# Nanobody mutations against the mitochondrial 10 kDa heat shock protein

The target was the mitochondrial 10 kDa heat shock protein from Dikarya.

Target sequence: MSTALKSIKSLAPLLDRVLVQRIKAETRTAAGIYLPESSVKELNEARVLAVGPGGLDKDGKRVSCGVQAGDKVLIPQYGGSPVKVGEEEYTLFRDHDILAKINE

Starting nanobody, numbered sequentially along the chain: QVQLAETGGGLVQPGGARTLSCAASESIFRAIILGWYRQAPGKPRELVAEIDLTDNKKYGDSLKGRFTISRDNAANTVNLQMNNLAPEDTALYYCNAFTIVGGLQNDYWGQGTQVTVSS

In silico complex, binder last:
Amino acid sequence: MSTALKSIKSLAPLLDRVLVQRIKAETRTAAGIYLPESSVKELNEARVLAVGPGGLDKDGKRVSCGVQAGDKVLIPQYGGSPVKVGEEEYTLFRDHDILAKINE
Amino acid sequence: QVQLAETGGGLVQPGGARTLSCAASESIFRAIILGWYRQAPGKPRELVAEIDLTDNKKYGDSLKGRFTISRDNAANTVNLQMNNLAPEDTALYYCNAFTIVGGLQNDYWGQGTQVTVSS
Repeated sequence: MSTALKSIKSLAPLLDRVLVQRIKAETRTAAGIYLPESSVKELNEARVLAVGPGGLDKDGKRVSCGVQAGDKVLIPQYGGSPVKVGEEEYTLFRDHDILAKINE
Repeated sequence: QVQLAETGGGLVQPGGARTLSCAASESIFRAIILGWYRQAPGKPRELVAEIDLTDNKKYGDSLKGRFTISRDNAANTVNLQMNNLAPEDTALYYCNAFTIVGGLQNDYWGQGTQVTVSS
């Protein structure tokens, strides 16, 4: 997948792949002081942006992904396939690698 | 089918402010990108603002930082706050949604709401 993408509209996940973006921690303390970007830790929570049509089972039947666009999810600390679109970083995961849906 | 509905248009004096609101169906509100476009008579439709599911925002170059897009997940609305309006902001303002559902890409458009800035 090309890291030269300029728009998320150009990216449609295939099979059971799920495009997410990690939710960034606040860069400002409760007192309003900005933290340097190098001290901001990435959360293992993410927002689902797009899902593929689903994978195929052993009989060739489509199995939909377990999440949908807009869902908040828990992802592994490591793994996934990073992709950059414009100035933003996104990650592709397989549906089965997503740890949990976080109910809001 | 009407899946996006704009409100908030009308006549406003120069220097004034106005908030446009776009009500979206629940499935459309989960769109990857929600946005506002406008079209003045005799001009092409142009981007005003867009917001994605993670609140990344983009604005059209001609707006000089006067407009703010936001979303209200409880009301399933996307809102455009317009400040310091000028006659050149007179246009038909359209709500837009871009979705990818099951690998299929779709664009949805509202019917538009007219904003007219006159003294």

All structures and binding effects here are computational predictions, not experimental measurements.

## 1. Thr54Arg

The first mutant replaced a small polar residue in the nanobody's CDR2 with a long, positively charged one. The starting design, which served as the baseline, could not be placed reliably on the target, so Thr54 had no assignable contacts. The mutation was predicted to be deleterious. The mutant's placement was also uncertain, leaving no structural explanation.

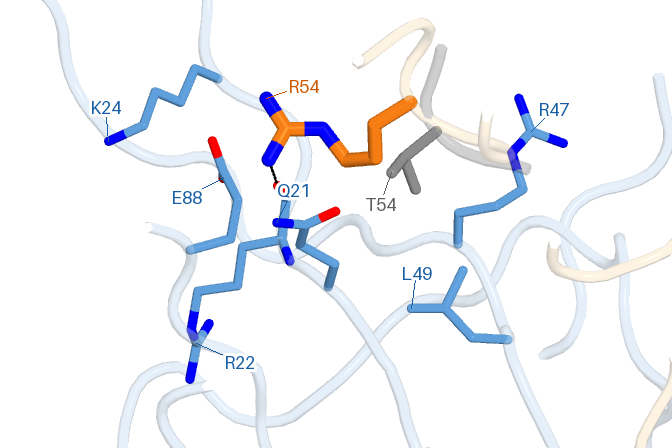
Thr54Arg is shown with target residues including Gln21, Arg47 and Leu49, with the old side chain gray, the new one orange and the target's residues blue. Dashes in these pictures mark polar contacts in a single prediction; the text goes by what most predictions agree on, which may be fewer bonds.

## 2. Arg30Val

In CDR1, Arg30, which had no established partner, gave way to a short, branched hydrophobic residue. The prediction was deleterious. With neither version docked convincingly, the cost could not be traced to the loss of either charge or reach.

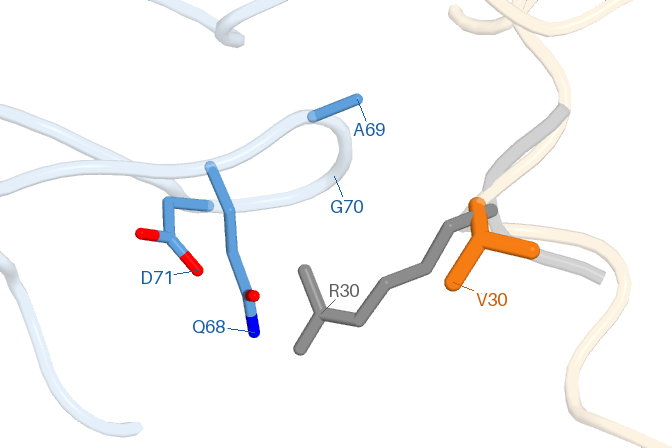
Arg30Val is shown with target Gln68, Ala69, Gly70 and Asp71.

## 3. Phe98Leu

This mutation kept CDR3 position 98 hydrophobic but removed its aromatic ring, whose contacts were unknown. Leucine was predicted to be deleterious. No dependable complex emerged, though the result hinted that hydrophobicity alone was not enough here.

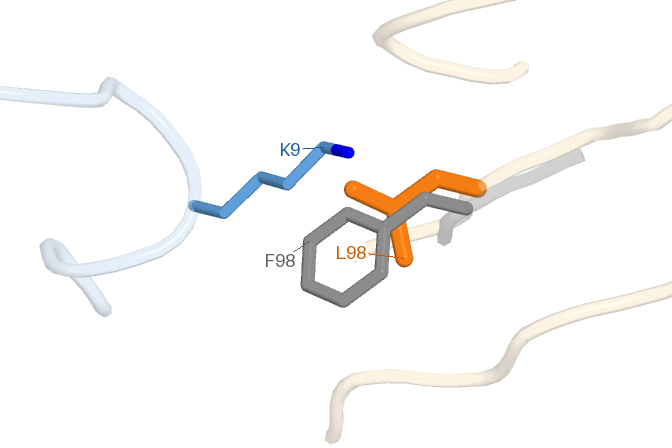
Phe98Leu is shown with target Lys9.

## 4. Phe98Arg

The same phenylalanine, still without a defined partner, was exchanged for arginine, which ends in a flat, positively charged group. A deleterious effect was predicted. The binding mode remained unresolved, so any preference for the neutral ring could only be inferred.

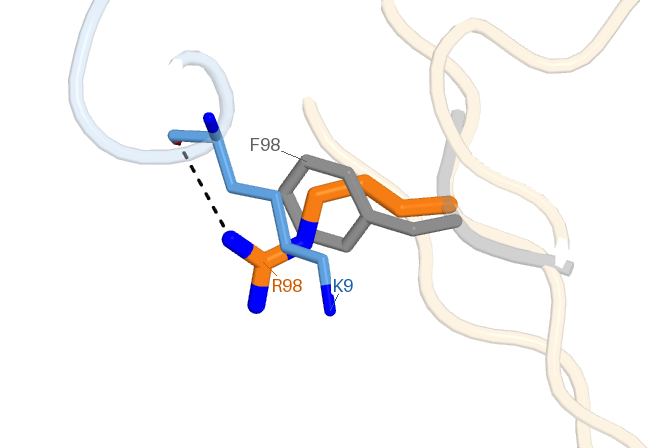
Phe98Arg is shown with target Lys9.

## 5. Leu53Ile

Leu53 in CDR2, whose contacts could not be assigned, became its isomer, with the branch moved closer to the backbone. The swap was predicted to be neutral, and leucine stayed. Docking was still uncertain, but the result was consistent with the residues' similar size and chemistry.

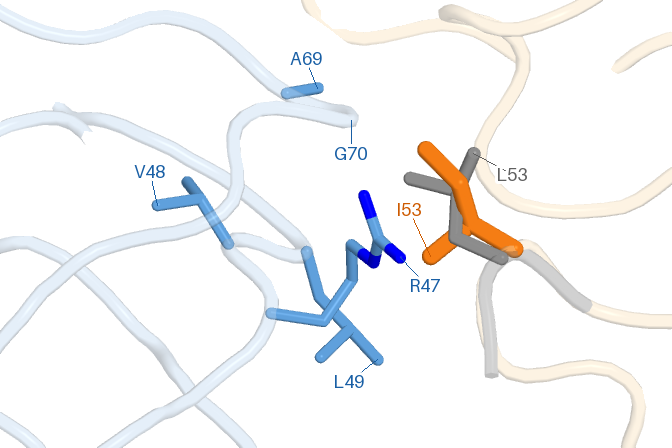
Leu53Ile is shown with target residues including Arg47, Leu49 and Ala69.

## 6. Ile32Val

CDR1 residue Ile32, with no known contacts in the baseline, was shortened by one carbon. This was predicted to make little difference and was not kept. A neutral result without a settled complex said little about what the position needed.

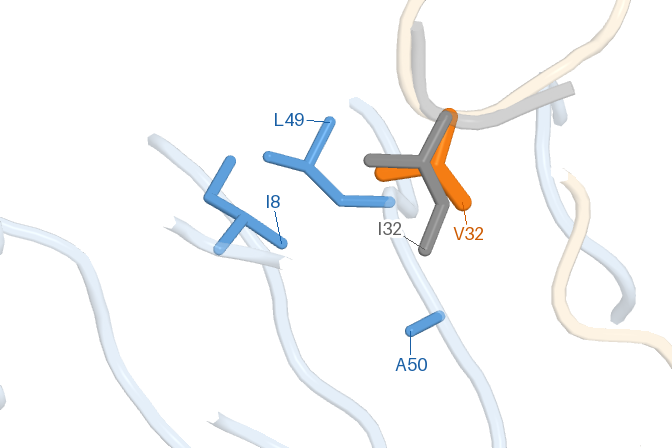
Ile32Val is shown with target Ile8, Leu49 and Ala50.

## 7. Phe98Lys

Lysine put a flexible chain and an amino group in place of CDR3's Phe98, whose position on the target was still undetermined. The mutation was predicted to be deleterious and produced no reliable complex. Leucine, arginine and lysine had all fallen short of phenylalanine, suggesting that the aromatic ring mattered.

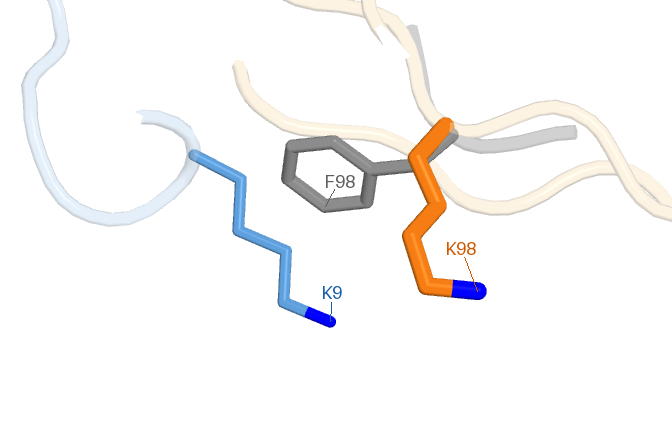
Phe98Lys is shown with target Lys9.

## 8. Ile100Asp

Further along CDR3, hydrophobic Ile100, which had no assignable contacts, became a short, negatively charged residue. The mutation was predicted to be beneficial, and this mutant became the baseline.

The nanobody now adopted a credible binding mode, with Asp100 resting against target Ala50. That contact alone did not explain the gain. A small polar side chain may have suited the local surface or the loop's shape better than isoleucine.

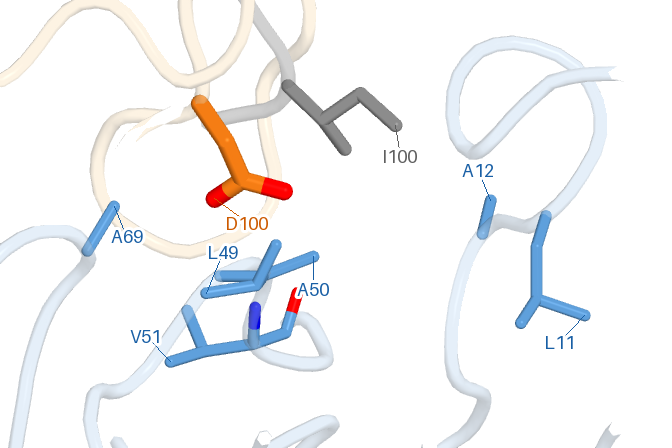
Ile100Asp is shown with target residues including Ala50, Val51 and Ala69.

## 9. Leu53Val

In the new baseline, CDR2's Leu53 lay against target Leu49, Ala69 and Gly70. Shortening it to valine was predicted to be neutral, so leucine was retained.

Val53 touched target Arg47 and Leu49 instead, and nanobody Asp52 lost its hydrogen bond to target Tyr90. The position seemed to tolerate different aliphatic shapes, perhaps because the hydrophobic contact with target Leu49 could survive some rearrangement.

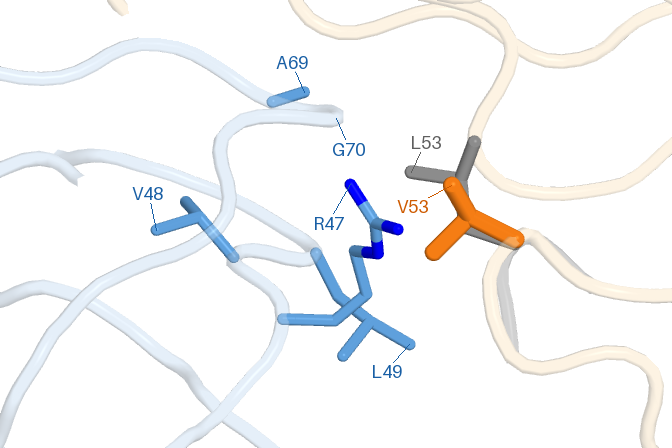
Leu53Val is shown with target residues including Arg47, Leu49, Ala69 and Gly70.

## 10. Gln105Gly

This mutation removed the side chain of CDR3's Gln105, which had packed against target Ala12. It was predicted to be strongly deleterious. The mutant could no longer be docked with confidence. Glycine both gives up packing surface and loosens the backbone, and either could have unsettled the loop.

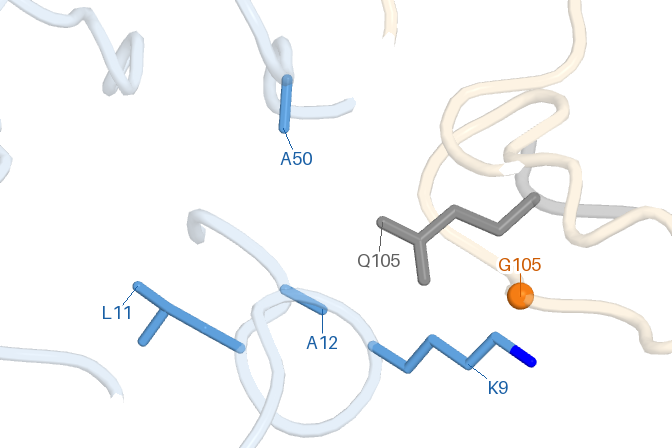
Gln105Gly is shown with target Lys9, Leu11, Ala12 and Ala50.

## 11. Asp100Phe

A large aromatic ring replaced CDR3's Asp100, which had touched target Ala50. The effect was predicted to be deleterious, and aspartate stayed.

Phe100 spread across target Ala12, Pro13, Ala50 and Val51. However, nanobody Phe29 left target Gly70, nanobody Gln105 left target Ala12, and nanobody Asn96 lost its hydrogen bond to target Lys9. The ring probably made room for itself at the expense of other contacts. Like isoleucine, it appeared less suitable than a small polar residue.

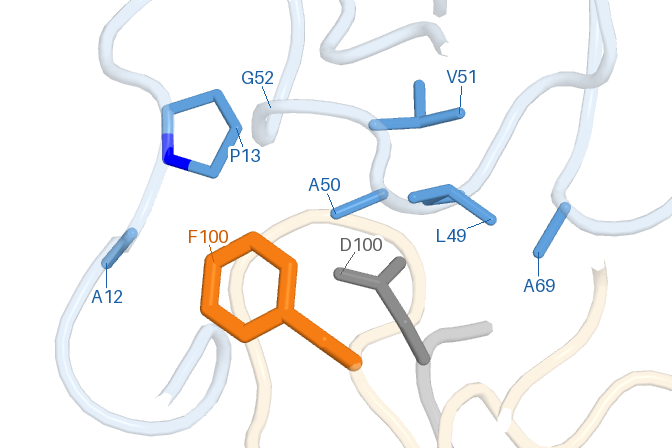
Asp100Phe is shown with target residues including Ala12, Pro13, Ala50 and Val51.

## 12. Phe98Trp

CDR3's Phe98, now seen lying against target Lys9, was enlarged to tryptophan. The prediction was strongly beneficial, making Ile100Asp + Phe98Trp the baseline.

Trp98 also lay against target Lys9, and the surrounding interface shifted. Nanobody Asp100 gained a hydrogen bond to the backbone of target Val51, and both it and nanobody Ile32 reached target Ala69. The nanobody gave up the contacts of its Phe29 with target Gly70 and its Arg30 with target Gln68, along with the hydrogen bond from its Asp52 to target Tyr90.

A broad, electron-rich indole can cover a lysine's hydrocarbon chain and attract its charge. This may explain why tryptophan surpassed phenylalanine, whereas leucine lacked a ring and arginine and lysine would have brought like charges together.

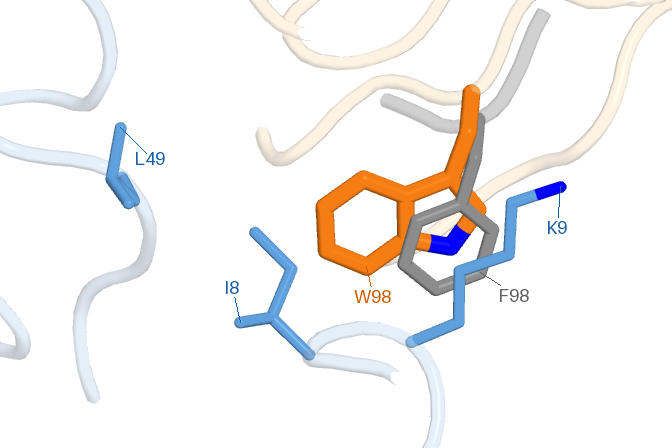
Phe98Trp is shown with target Ile8, Lys9 and Leu49.

## 13. Glu50Leu

Glu50 in CDR2 only grazed target Ser7 and Lys9. Replacing it with hydrophobic leucine was predicted to be strongly deleterious, and the binding mode became uncertain. Such slight contact hardly accounted for the loss, but charges act at a distance, and the glutamate may have helped balance the target's lysine.

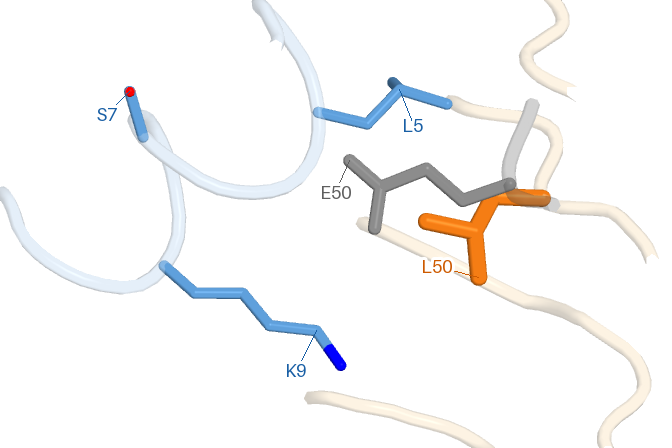
Glu50Leu is shown with target Leu5, Ser7 and Lys9.

## 14. Gly103Arg

Arginine added bulk and positive charge at CDR3's Gly103, which had brushed target Val51, Gly52 and Pro53. A strongly deleterious effect was predicted.

Arg103 packed against target Pro53, and nanobody Arg30 regained target Gln68. Meanwhile, the hydrogen bonds from nanobody Tyr37 to target Lys9 and from nanobody Gln105 to the backbone of target Leu11 disappeared, and nanobody Asp100 left target Ala69. Glycine's small size or backbone freedom probably let the loop sit properly.

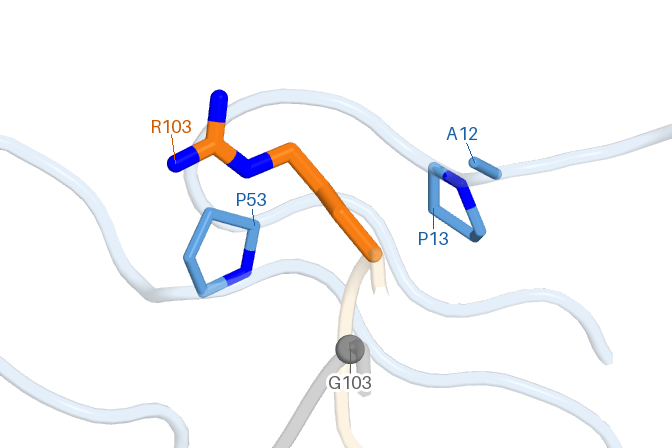
Gly103Arg is shown with target Ala12, Pro13 and Pro53, with the old nanobody superimposed on the new pose.

## 15. Asn56Thr

Asn56 in CDR2 hydrogen-bonded to target Gln21 and touched target Glu88. Threonine, also small and polar, was predicted to be neutral and was not adopted. It kept the contact with target Glu88 but not the hydrogen bond, suggesting that this bond contributed little on balance.

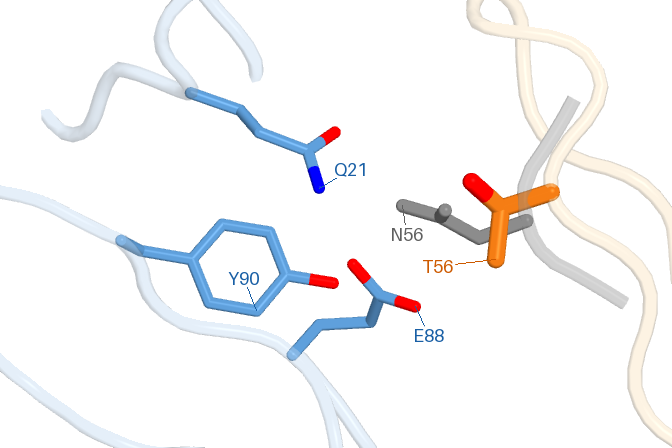
Asn56Thr is shown with target Gln21, Glu88 and Tyr90.

## 16. Thr54His

CDR2's Thr54 hydrogen-bonded to target Gln21 and leaned on target Arg47. Introducing histidine's polar ring was predicted to be strongly deleterious.

His54 kept both interactions and also packed against target Gln21, while nanobody Asn56 lost its hydrogen bond to that residue. Since the previous mutant had shed the same bond harmlessly, the contacts did not explain the drop. A rigid polar ring may simply have fitted poorly.

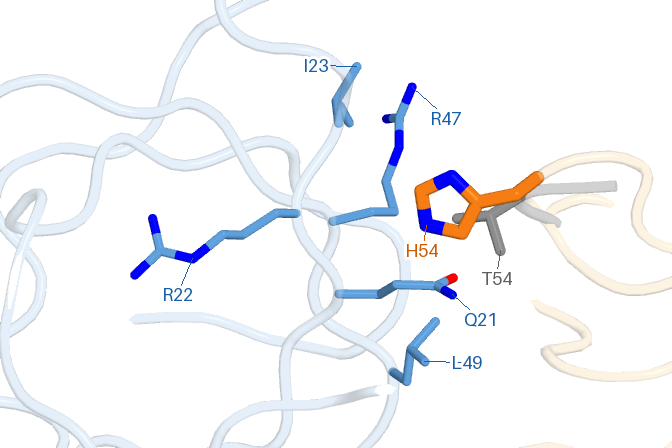
Thr54His is shown with target residues including Gln21, Ile23, Arg47 and Leu49.

## 17. Asp107Glu

CDR3's Asp107 formed a salt bridge with target Lys9. Glutamate preserved the charge and lengthened the side chain by one carbon. The change was predicted to be strongly deleterious.

Glu107 made only marginal contact with the lysine. Nanobody Ile32 reached target Ile8, but nanobody Asp100 left target Ala69. Hydrogen bonds from nanobody Asn96 to target Lys9 and from nanobody Lys58 to the backbone of target Lys6 were also lost. The salt bridge apparently depended on length as well as charge.

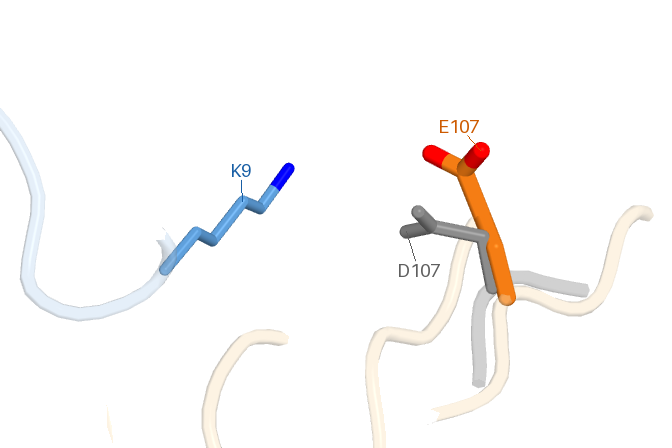
Asp107Glu is shown with target Lys9.

## 18. Thr54Leu

Leucine removed the hydroxyl from CDR2's Thr54, which had hydrogen-bonded to target Gln21 and touched target Arg47. This mutation was predicted to be beneficial and was carried forward.

Leu54 gave up the hydrogen bond and nestled against target Gln21, Ile23, Arg47 and Leu49. The aliphatic target residues and the hydrocarbon portions of the polar ones probably formed a hydrophobic patch. That would fit the poorer results with polar histidine and with arginine, which might also have been repelled by target Arg47, although it was tried before docking was reliable.

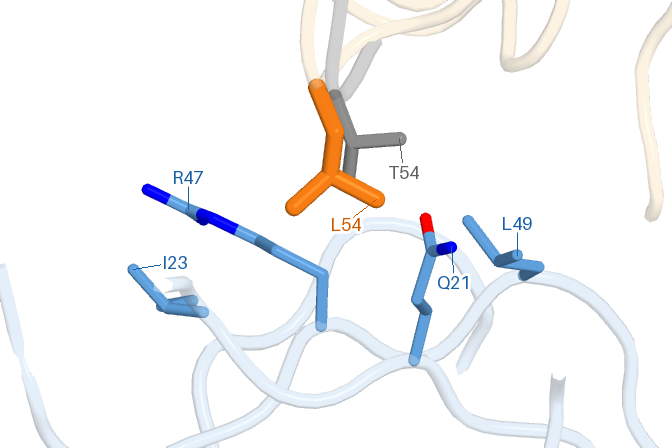
Thr54Leu is shown with target Gln21, Ile23, Arg47 and Leu49.

## The resulting design

The best design carried Thr54Leu + Phe98Trp + Ile100Asp. It had a confidently modelled interface and was predicted to be a large improvement over the start.

Final nanobody: QVQLAETGGGLVQPGGARTLSCAASESIFRAIILGWYRQAPGKPRELVAEIDLLDNKKYGDSLKGRFTISRDNAANTVNLQMNNLAPEDTALYYCNAWTDVGGLQNDYWGQGTQVTVSS

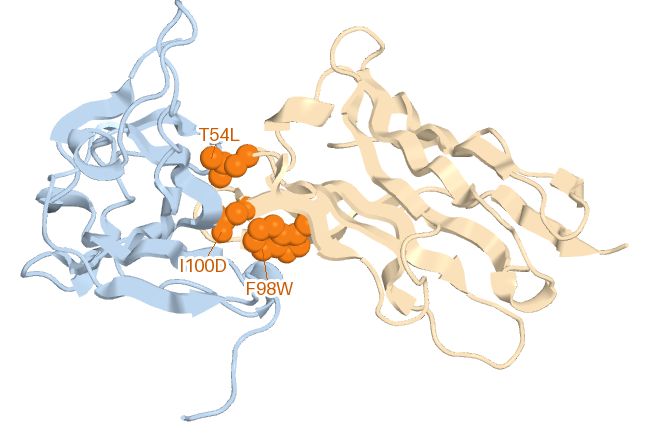
The final complex is shown with the target pale blue, the nanobody pale orange and the side chains that differ from the start as orange spheres.

## What the predictions favored

The modelled interface centered on target Lys9. Nanobody Trp98 and Ile33 packed against it and target Ile8, nanobody Tyr37 and Asn96 hydrogen-bonded to it, and nanobody Asp107 supplied the salt bridge. The predictions favored a large aromatic residue at 98, the shorter acid at 107 and retention of the nearby nanobody Glu50.

Around target Leu49, they favored aliphatic side chains, supplied by nanobody Ile32, Leu53 and Leu54. Position 53 tolerated valine, and position 56 did equally well with asparagine or threonine.

The target's backbone offered further anchors, with hydrogen bonds from nanobody Asp100 to Val51, nanobody Gln105 to Leu11 and nanobody Lys58 to Lys6. The predictions favored keeping that aspartate and glutamine, together with glycine at nanobody position 103.

Among nanobody substitutions, they argued against positive charge or loss of the ring at 98, hydrophobic bulk at 100, histidine or arginine at 54, and arginine at 103. Extra contacts at a mutated residue were not enough for a predicted gain, especially when they came at the cost of interactions with target Lys9.